# Side-chain replacements in a nanobody against a DUF2513 protein

The target was the DUF2513 domain-containing protein from Pseudoruminococcus massiliensis, or possibly one domain of it.

Target sequence: MKLNYDCVRDVLLKLEEILTCEYSDGTISIESINIDNLYQALSDDYSVEDIFYSAYNLEQAGFLDANFLFGDGRIVDGVIFNITYSGHQFLQQIRPKTVWDKSKSVFKNIGTISVDIIKSVTSTILTDTINHYIHLPDSSNST

Starting nanobody, numbered sequentially along the chain: QVQLVESGGGLVQPGRSLRLSCAASGYIFKNGSRAWYRQAPGKQRELVASISGSGRTYYADSVKGRFTISRDNGKNTVYLQMNSLKPEDTAVYYCNVNMSNYWGQGTQVTVSS

Structure prediction before any mutation:
Amino acid sequence: MKLNYDCVRDVLLKLEEILTCEYSDGTISIESINIDNLYQALSDDYSVEDIFYSAYNLEQAGFLDANFLFGDGRIVDGVIFNITYSGHQFLQQIRPKTVWDKSKSVFKNIGTISVDIIKSVTSTILTDTINHYIHLPDSSNST
Amino acid sequence: QVQLVESGGGLVQPGRSLRLSCAASGYIFKNGSRAWYRQAPGKQRELVASISGSGRTYYADSVKGRFTISRDNGKNTVYLQMNSLKPEDTAVYYCNVNMSNYWGQGTQVTVSS
């Protein structure tokens, strides 16, 4: 199963949008997101396998606090409680479209990628992008 | 903290039906998932059925078509309707919430003539 890097990013963006807390009956309920809700939000763009595999890999990388249920060697259910601190840092890295589009040029040349590769490449490109904007008047080392 | 109480097990003849219940208390997850596992003597605990927060179900191949999982969110209760029971279904049945590490005592189901 190959990781779909666009799906990885869109899963995190969607989770940031839909994770909520509820108050009812004198208690605060943390409204966990079932992976079905995530699938419904993304199914026009991605297969169920891409969505579930992306969410699972994000959890394995420490970016989601989630539990997954396996049946017959496949993900059959999942509950996502939160995006972790590291997950939010990663999301801020991959959110800018300029950084993401430049990163995808690298991903296409590598072929098979992991969440760690996405993190490394986007971190490097984000740093280069920031340096470009900060140092634009000085980038040429004018005489 | 979650407390789980399974009930409804018993001794039945092959071909008969049982309905298991599991009451959960101690916390509230309205969109959480529920599952039934079973453990036969000398075997590992195995997933039998699950129902997601949205109502999507999964069944192990050994029980598909015979078992039905359902839930009542108002009572924090999950059910397992077990029809056409076979001796191979003999096990202690456990419910689980949100794929957690919390387990109850289970309920014994024995299918034998």
């Amino acid at each position: 199963m190959k990781l779909n890097y666009d799906c990885v990013r869109d899963v995190l963006l969607k989770l940031e949008e839909i994770l909520t807390c509820e108050y009812s009956d004198g208690t605060i309920s943390i409204e966990s997101i079932n992976i079905d809700n995530l699938y419904q939000a993304l199914s026009d763009d991605y297969s169920v396998e891409d969505i579930f595999y992306s969410a699972y890999n994000l959890e394995q990388a420490g970016f989601l606090d989630a539990n997954f249920l396996f049946g017959d060697g496949r993900i059959v259910d999942g509950v996502i409680f939160n995006i972790t601190y590291s997950g939010h840092q990663f999301l801020q890295q991959i959110r800018p479209k300029t950084v993401w589009d430049k990163s995808k040029s690298v991903f296409k040349n590598i072929g098979t990628i992991s969440v760690d590769i996405i993190k490394s490449v986007t971190s490097t490109i984000l740093t280069d992008t920031i340096n470009h904007y900060i140092h634009l008047p000085d980038s040429s080392n004018s005489t | 903290q979650v407390q789980l109480v399974e009930s409804g097990g018993g001794l039945v003849q092959p071909g008969r039906s049982l309905r298991l219940s599991c009451a959960a208390s101690g916390y509230i997850f309205k969109n959480g998932s529920r599952a039934w596992y079973r453990q036969a003597p000398g075997k590992q605990r195995e997933l039998v059925a699950s129902i997601s927060g949205s109502g999507r179900t999964y069944y192990a191949d050994s029980v598909k078509g015979r078992f039905t999982i359902s839930r009542d969110n108002g009572k924090n209760t999950v059910y397992l309707q077990m029809n056409s029971l076979k001796p191979e279904d003999t096990a202690v049945y456990y419910c689980n919430v949100n794929m957690s590490n919390y387990w109850g005592q289970g309920t014994q189901v024995t299918v034998s003539s």

Nothing here was measured experimentally; the structures and binding effects are all computational predictions.

## Trial 1: S54->L and N98->D

With S54->L and N98->D, predicted affinity improved over the starting design. In CDR2, S54 had touched and hydrogen-bonded to target D36; leucine gave up the bond but lay against both D36 and N37. In CDR3, N98 had made a backbone hydrogen bond to target N67, which D98 only grazed. Broader contact by leucine may have helped, but the paired change leaves the credit unassigned. Both replacements went into the new parent.

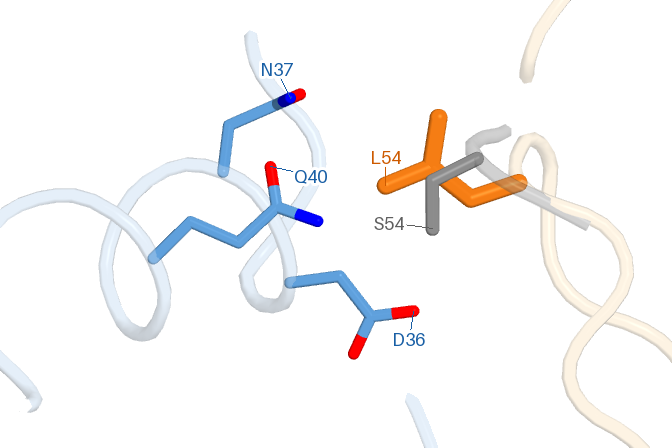
S54->L beside target D36, N37 and Q40, with the old side chain gray, the new one orange and target residues blue. The close-ups each come from a single predicted structure, whose polar contacts are dashed; the description keeps to bonds found in a majority of the models.

## Trial 2: G53->S

Once G53->S was introduced, the modelled interaction stayed about the same. The CDR2 glycine had brushed target N34, and serine brushed N34 and N37 without forming a hydrogen bond. There seemed to be room for a small side chain but little for it to do. The parent kept glycine.

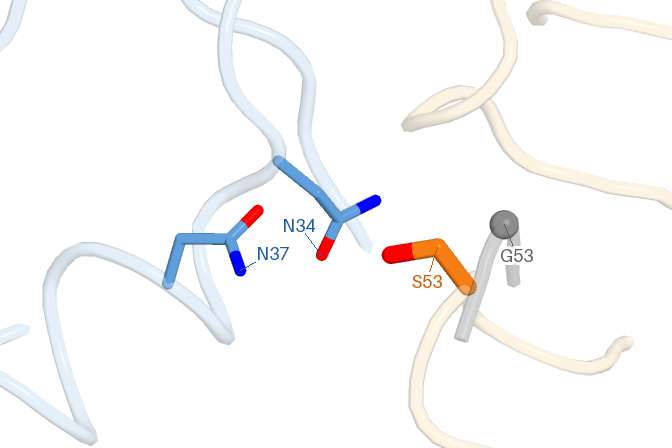
G53->S with target N34 and N37.

## Trial 3: F29->S

F29->S gave what was probably a better binder, according to the prediction. In CDR1, phenylalanine had rested against target F81, whereas serine hydrogen-bonded to target E31 and S32. Binder Y27 also gained a bond to E31, binder N31 bonded to the backbone of S32, and binder D98 settled against target V79. Removing the ring may have let CDR1 fit this polar target loop more closely. This variant became the parent.

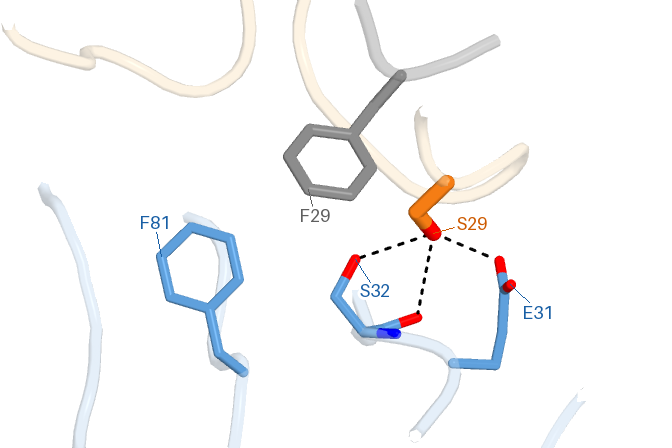
F29->S with target E31, S32 and F81.

## Trial 4: Y27->F

The binder bearing Y27->F was predicted to hold the target about as well as the parent. Without the hydroxyl, this CDR1 residue lost its hydrogen bond to target E31 and only skimmed target S29. That bond was apparently worth little, as is common where water can substitute. Tyrosine stayed.

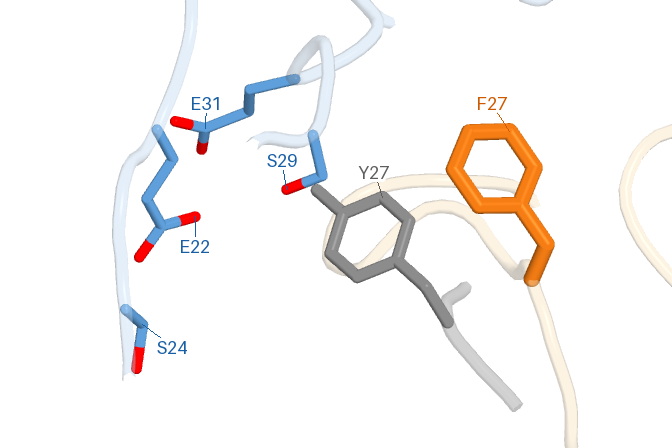
Y27->F with target E22, S24, S29 and E31.

## Trial 5: M99->F

With M99->F, predicted binding went up sharply. The CDR3 methionine had spread across target N67, F68, L69, G78 and V79. Phenylalanine kept L69 and V79, added D77 and left the others. A rigid, flat ring may cover the hydrophobic L69 and V79 side chains better than a flexible chain does, even while touching less of their surroundings. The replacement was carried into the parent.

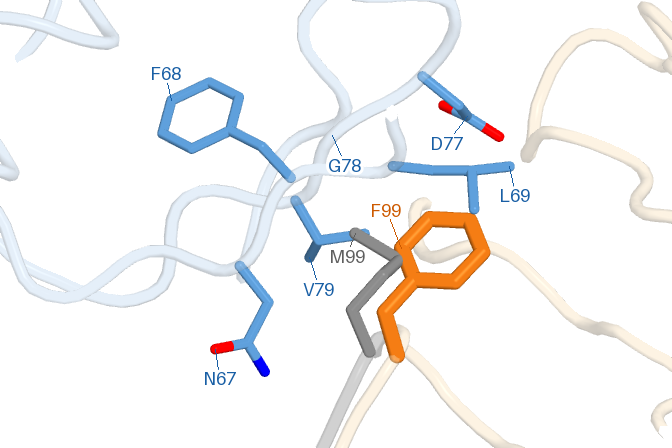
M99->F with target N67, F68, L69, D77, G78 and V79.

## Trial 6: D98->M

The D98->M variant lost a great deal of predicted strength against the parent. By now, D98 had a backbone hydrogen bond to target N67 and sat against V79 and F81. Methionine lay on target L69 and D77 instead, and the whole binder shifted.

Binder L54, R56 and F99 picked up target Q40, F52 and N67, respectively, but binder S29 and N31 lost bonds to the target's E31–S32 loop. A short polar residue at 98 may help preserve the placement that lets CDR1 and CDR3 engage together. D98 was retained.

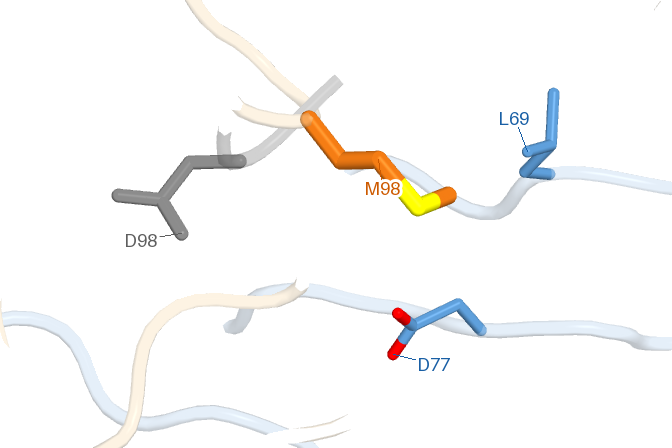
D98->M with target L69 and D77, the old binder laid onto the new pose.

## Trial 7: S50->H

For S50->H, the calculation showed a steep decline in affinity from the parent. This CDR2 serine had only lightly met target L69 and D77. Histidine pressed against L69, V76 and D77 and hydrogen-bonded to D77. However, binder S29, N31 and S33 lost bonds to target E31, S32 and N34, respectively. The ring may have acted as a wedge, gaining local contact at the expense of CDR1. The replacement was dropped.

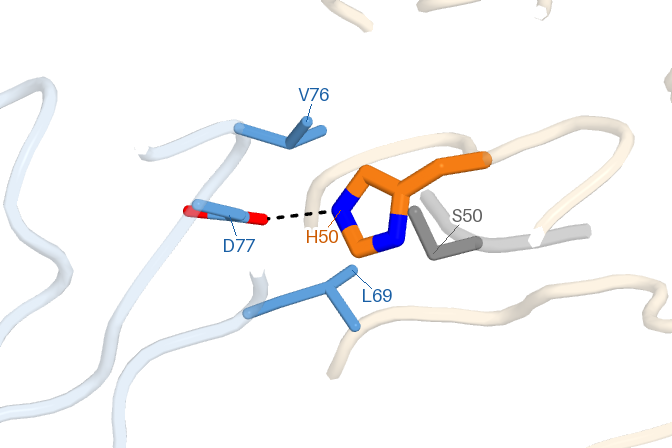
S50->H with target L69, V76 and D77.

## Trial 8: S52->Y

Once S52->Y was introduced, the modelled interaction weakened greatly. The CDR2 serine had hydrogen-bonded to target D36. With tyrosine, the binder could not be placed reliably, so no new contacts can be described. Plausibly, the ring was too large for a site where a short hydroxyl side chain already reached the carboxylate. The parent was unchanged.

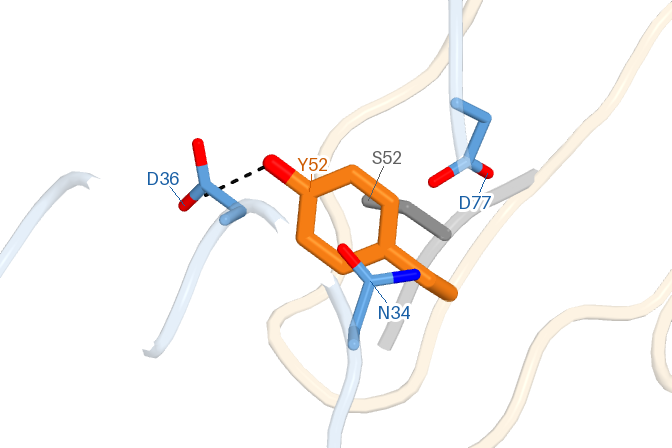
S52->Y with target N34, D36 and D77.

## Trial 9: Y27->H

Y27->H was probably a neutral change for predicted binding. Histidine lost tyrosine's hydrogen bond to target E31 and found no lasting partner. As with phenylalanine, the result suggested that binder position 27 contributed little. It was not adopted.

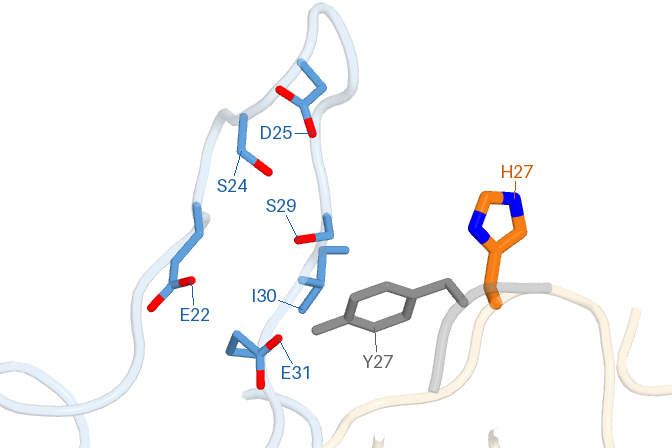
Y27->H with target E22, S24, D25, S29, I30 and E31.

## Trial 10: S33->Y and G53->R

The binder bearing S33->Y and G53->R was predicted to bind far worse than the parent. S33 in CDR1 had hydrogen-bonded to target N34 and D77, while G53 lay just within reach of N34. The variant's position on the target was too uncertain to interpret. Crowding around N34 is a reasonable guess, but either large side chain, or both, could have been responsible. Neither was kept.

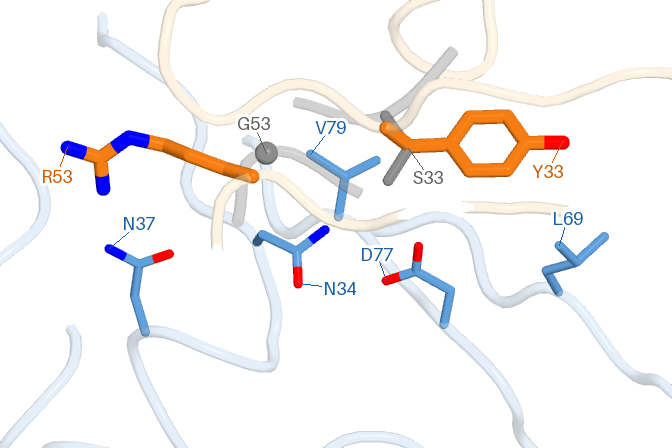
S33->Y and G53->R with target N34, N37, L69, D77 and V79.

## Trial 11: S52->H

With S52->H, predicted binding went down. Histidine preserved serine's hydrogen bond to target D36 and fitted against N34, D36 and D77, but binder Y58 lost contact with target G71. Together with the larger loss for tyrosine, this suggested that bulk at position 52 disturbs the fit of CDR2 even when the bond survives. Serine remained.

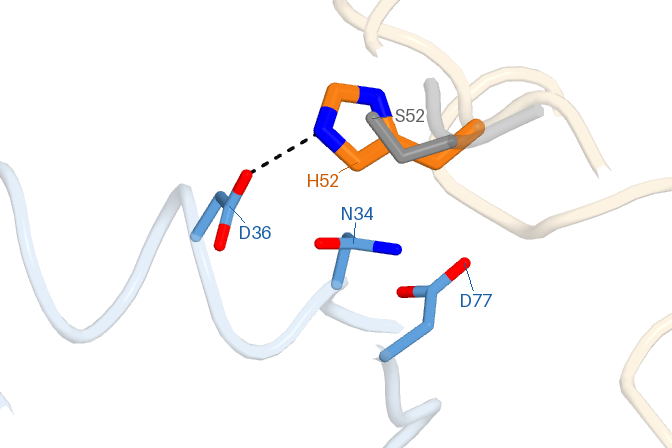
S52->H with target N34, D36 and D77.

## Trial 12: G26->D

The G26->D variant kept roughly the parent's predicted strength. Neither glycine nor aspartate at this CDR1 position made persistent contact with the target, so the added charge probably faced solvent. The parent stayed as it was.

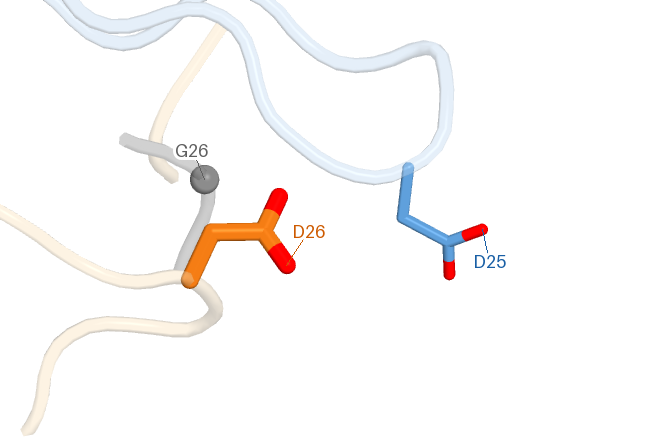
G26->D with target D25.

## Trial 13: L54->S and R56->F

For L54->S with R56->F, computed affinity showed no real departure from the parent. Restoring S54 exchanged leucine's contact with target D36 for a hydrogen bond. Also in CDR2, R56 had formed a salt bridge with D36 and a hydrogen bond to the backbone of target V76; phenylalanine only brushed those residues.

The backbone of binder G53 gained a bond to target N34, while binder S29 and N31 lost bonds to target E31 and S32, respectively. The new bonds may have offset the losses, though the two replacements cannot be separated. The parent kept L54 and R56.

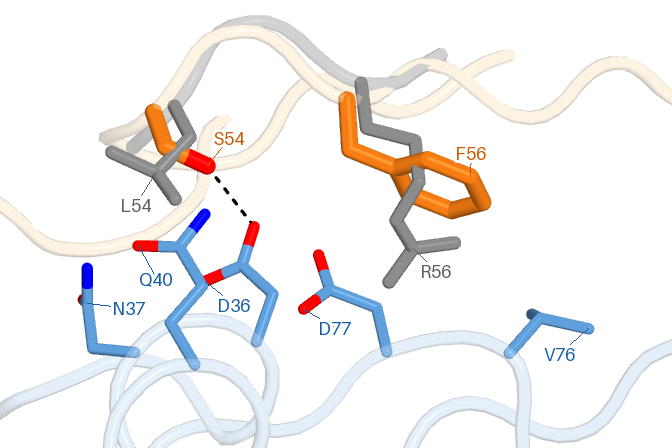
R56->F and L54->S with target D36, N37, Q40, V76 and D77.

## Trial 14: Y58->W

Once Y58->W was introduced, the predicted interaction became much weaker. This CDR2 tyrosine had lain across target G71 and V76 and hydrogen-bonded to D72. Tryptophan retained only V76, and a new salt bridge from binder R56 to target D77 did not make up the difference. Tyrosine seems to offer both a suitably sized ring and a hydroxyl positioned for D72. It stayed in the parent.

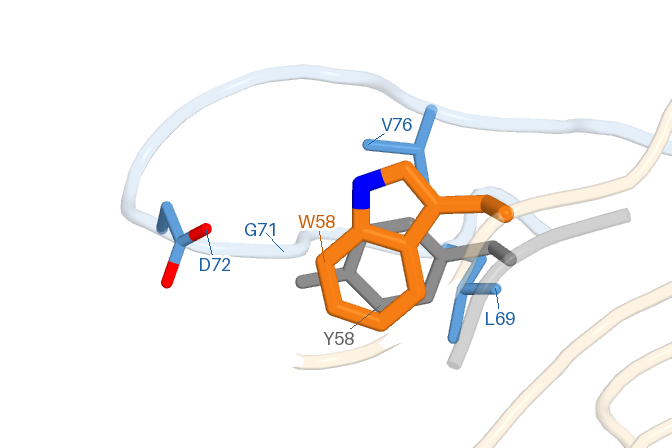
Y58->W with target L69, G71, D72 and V76.

## Trial 15: G32->P and Y58->W

G32->P with Y58->W gave what was probably a far worse binder, by prediction. G32 in CDR1 had skimmed target N34 and V79, whereas proline made no steady contact. W58 touched target G71, D72 and V76 this time, but still lacked the hydrogen bond to D72.

Binder F99 gained target N67, while binder S29 and N31 lost bonds to the target's E31–S32 loop. Proline may have constrained CDR1, but tryptophan alone had already caused a large loss, so proline's share is unknown. Both were discarded.

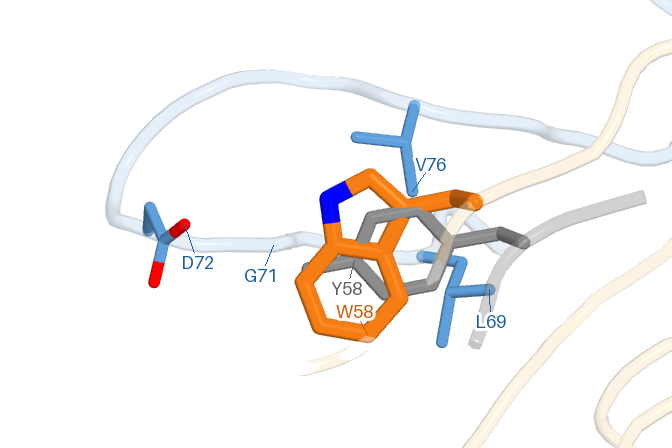
Y58->W with target L69, G71, D72 and V76.

## Trial 16: S50->M and S52->Y

The binder bearing S50->M and S52->Y was expected to hold the target much less well than the parent. Originally, S50 had grazed target L69 and D77, and S52 had bonded to target D36. No dependable arrangement emerged for the variant. S52->Y had done the same alone, so this says little about methionine at 50. Both serines were retained.

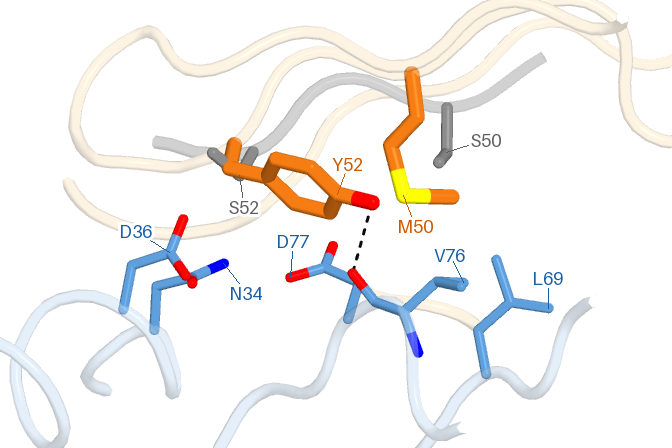
S52->Y and S50->M with target N34, D36, L69, V76 and D77.

## Trial 17: Y27->N

With Y27->N, predicted binding stayed about level. Asparagine lost the hydrogen bond to target E31 and only brushed target S29, and binder N31 lost its bond to the backbone of target S32. Like phenylalanine and histidine, it pointed to a tolerant position. The parent was kept.

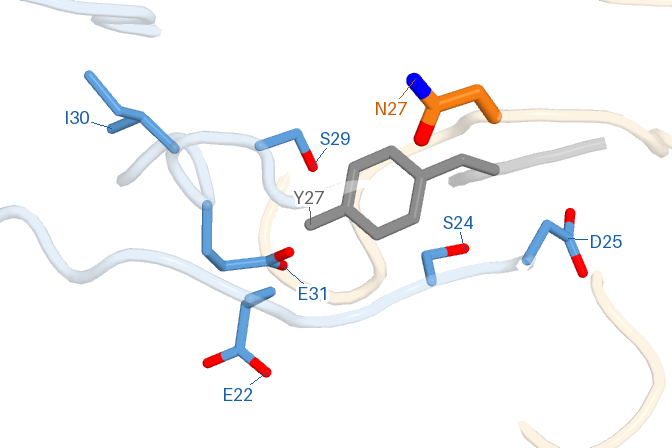
Y27->N with target E22, S24, D25, S29, I30 and E31.

## What the target wants from a binder

The best design overall came from trial 5 and carried F29->S, S54->L, N98->D and M99->F. It was predicted to bind far better than the start, with a confidently modelled interface.

Final sequence: QVQLVESGGGLVQPGRSLRLSCAASGYISKNGSRAWYRQAPGKQRELVASISGLGRTYYADSVKGRFTISRDNGKNTVYLQMNSLKPEDTAVYYCNVDFSNYWGQGTQVTVSS

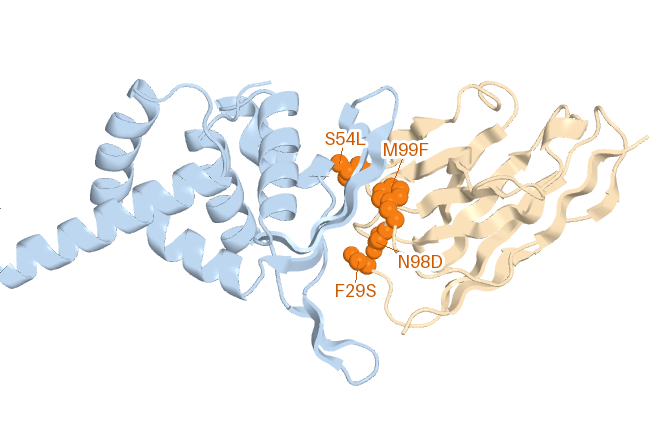
The final complex, with the target pale blue, the binder pale orange and side chains that differ from the start as orange spheres.

The predictions favor hydrophobic cover for target L69 and V79, supplied by phenylalanine at binder 99, with framework L47 also meeting L69. Beside it, they favor aspartate over methionine at 98. At 58, they favor tyrosine, whose ring covers target G71 and V76 while its hydroxyl reaches D72.

The target's polar surface appears to suit small hydrogen-bonding residues: serine at binder 29 for target E31 and S32, at 52 for D36, and probably at 33 for N34 and D77, although 33 was never changed alone. Binder L54 and R56 also meet D36, but serine and phenylalanine together served about as well. Binder positions 26 and 27 tolerated every replacement tried, and 53 accepted serine.

The predictions argue against rings at binder 50 or 52, tryptophan at 58, methionine at 98, and enlarging 33 and 53 together. On this surface, an extra local contact was a poor trade when it came with a looser fit elsewhere.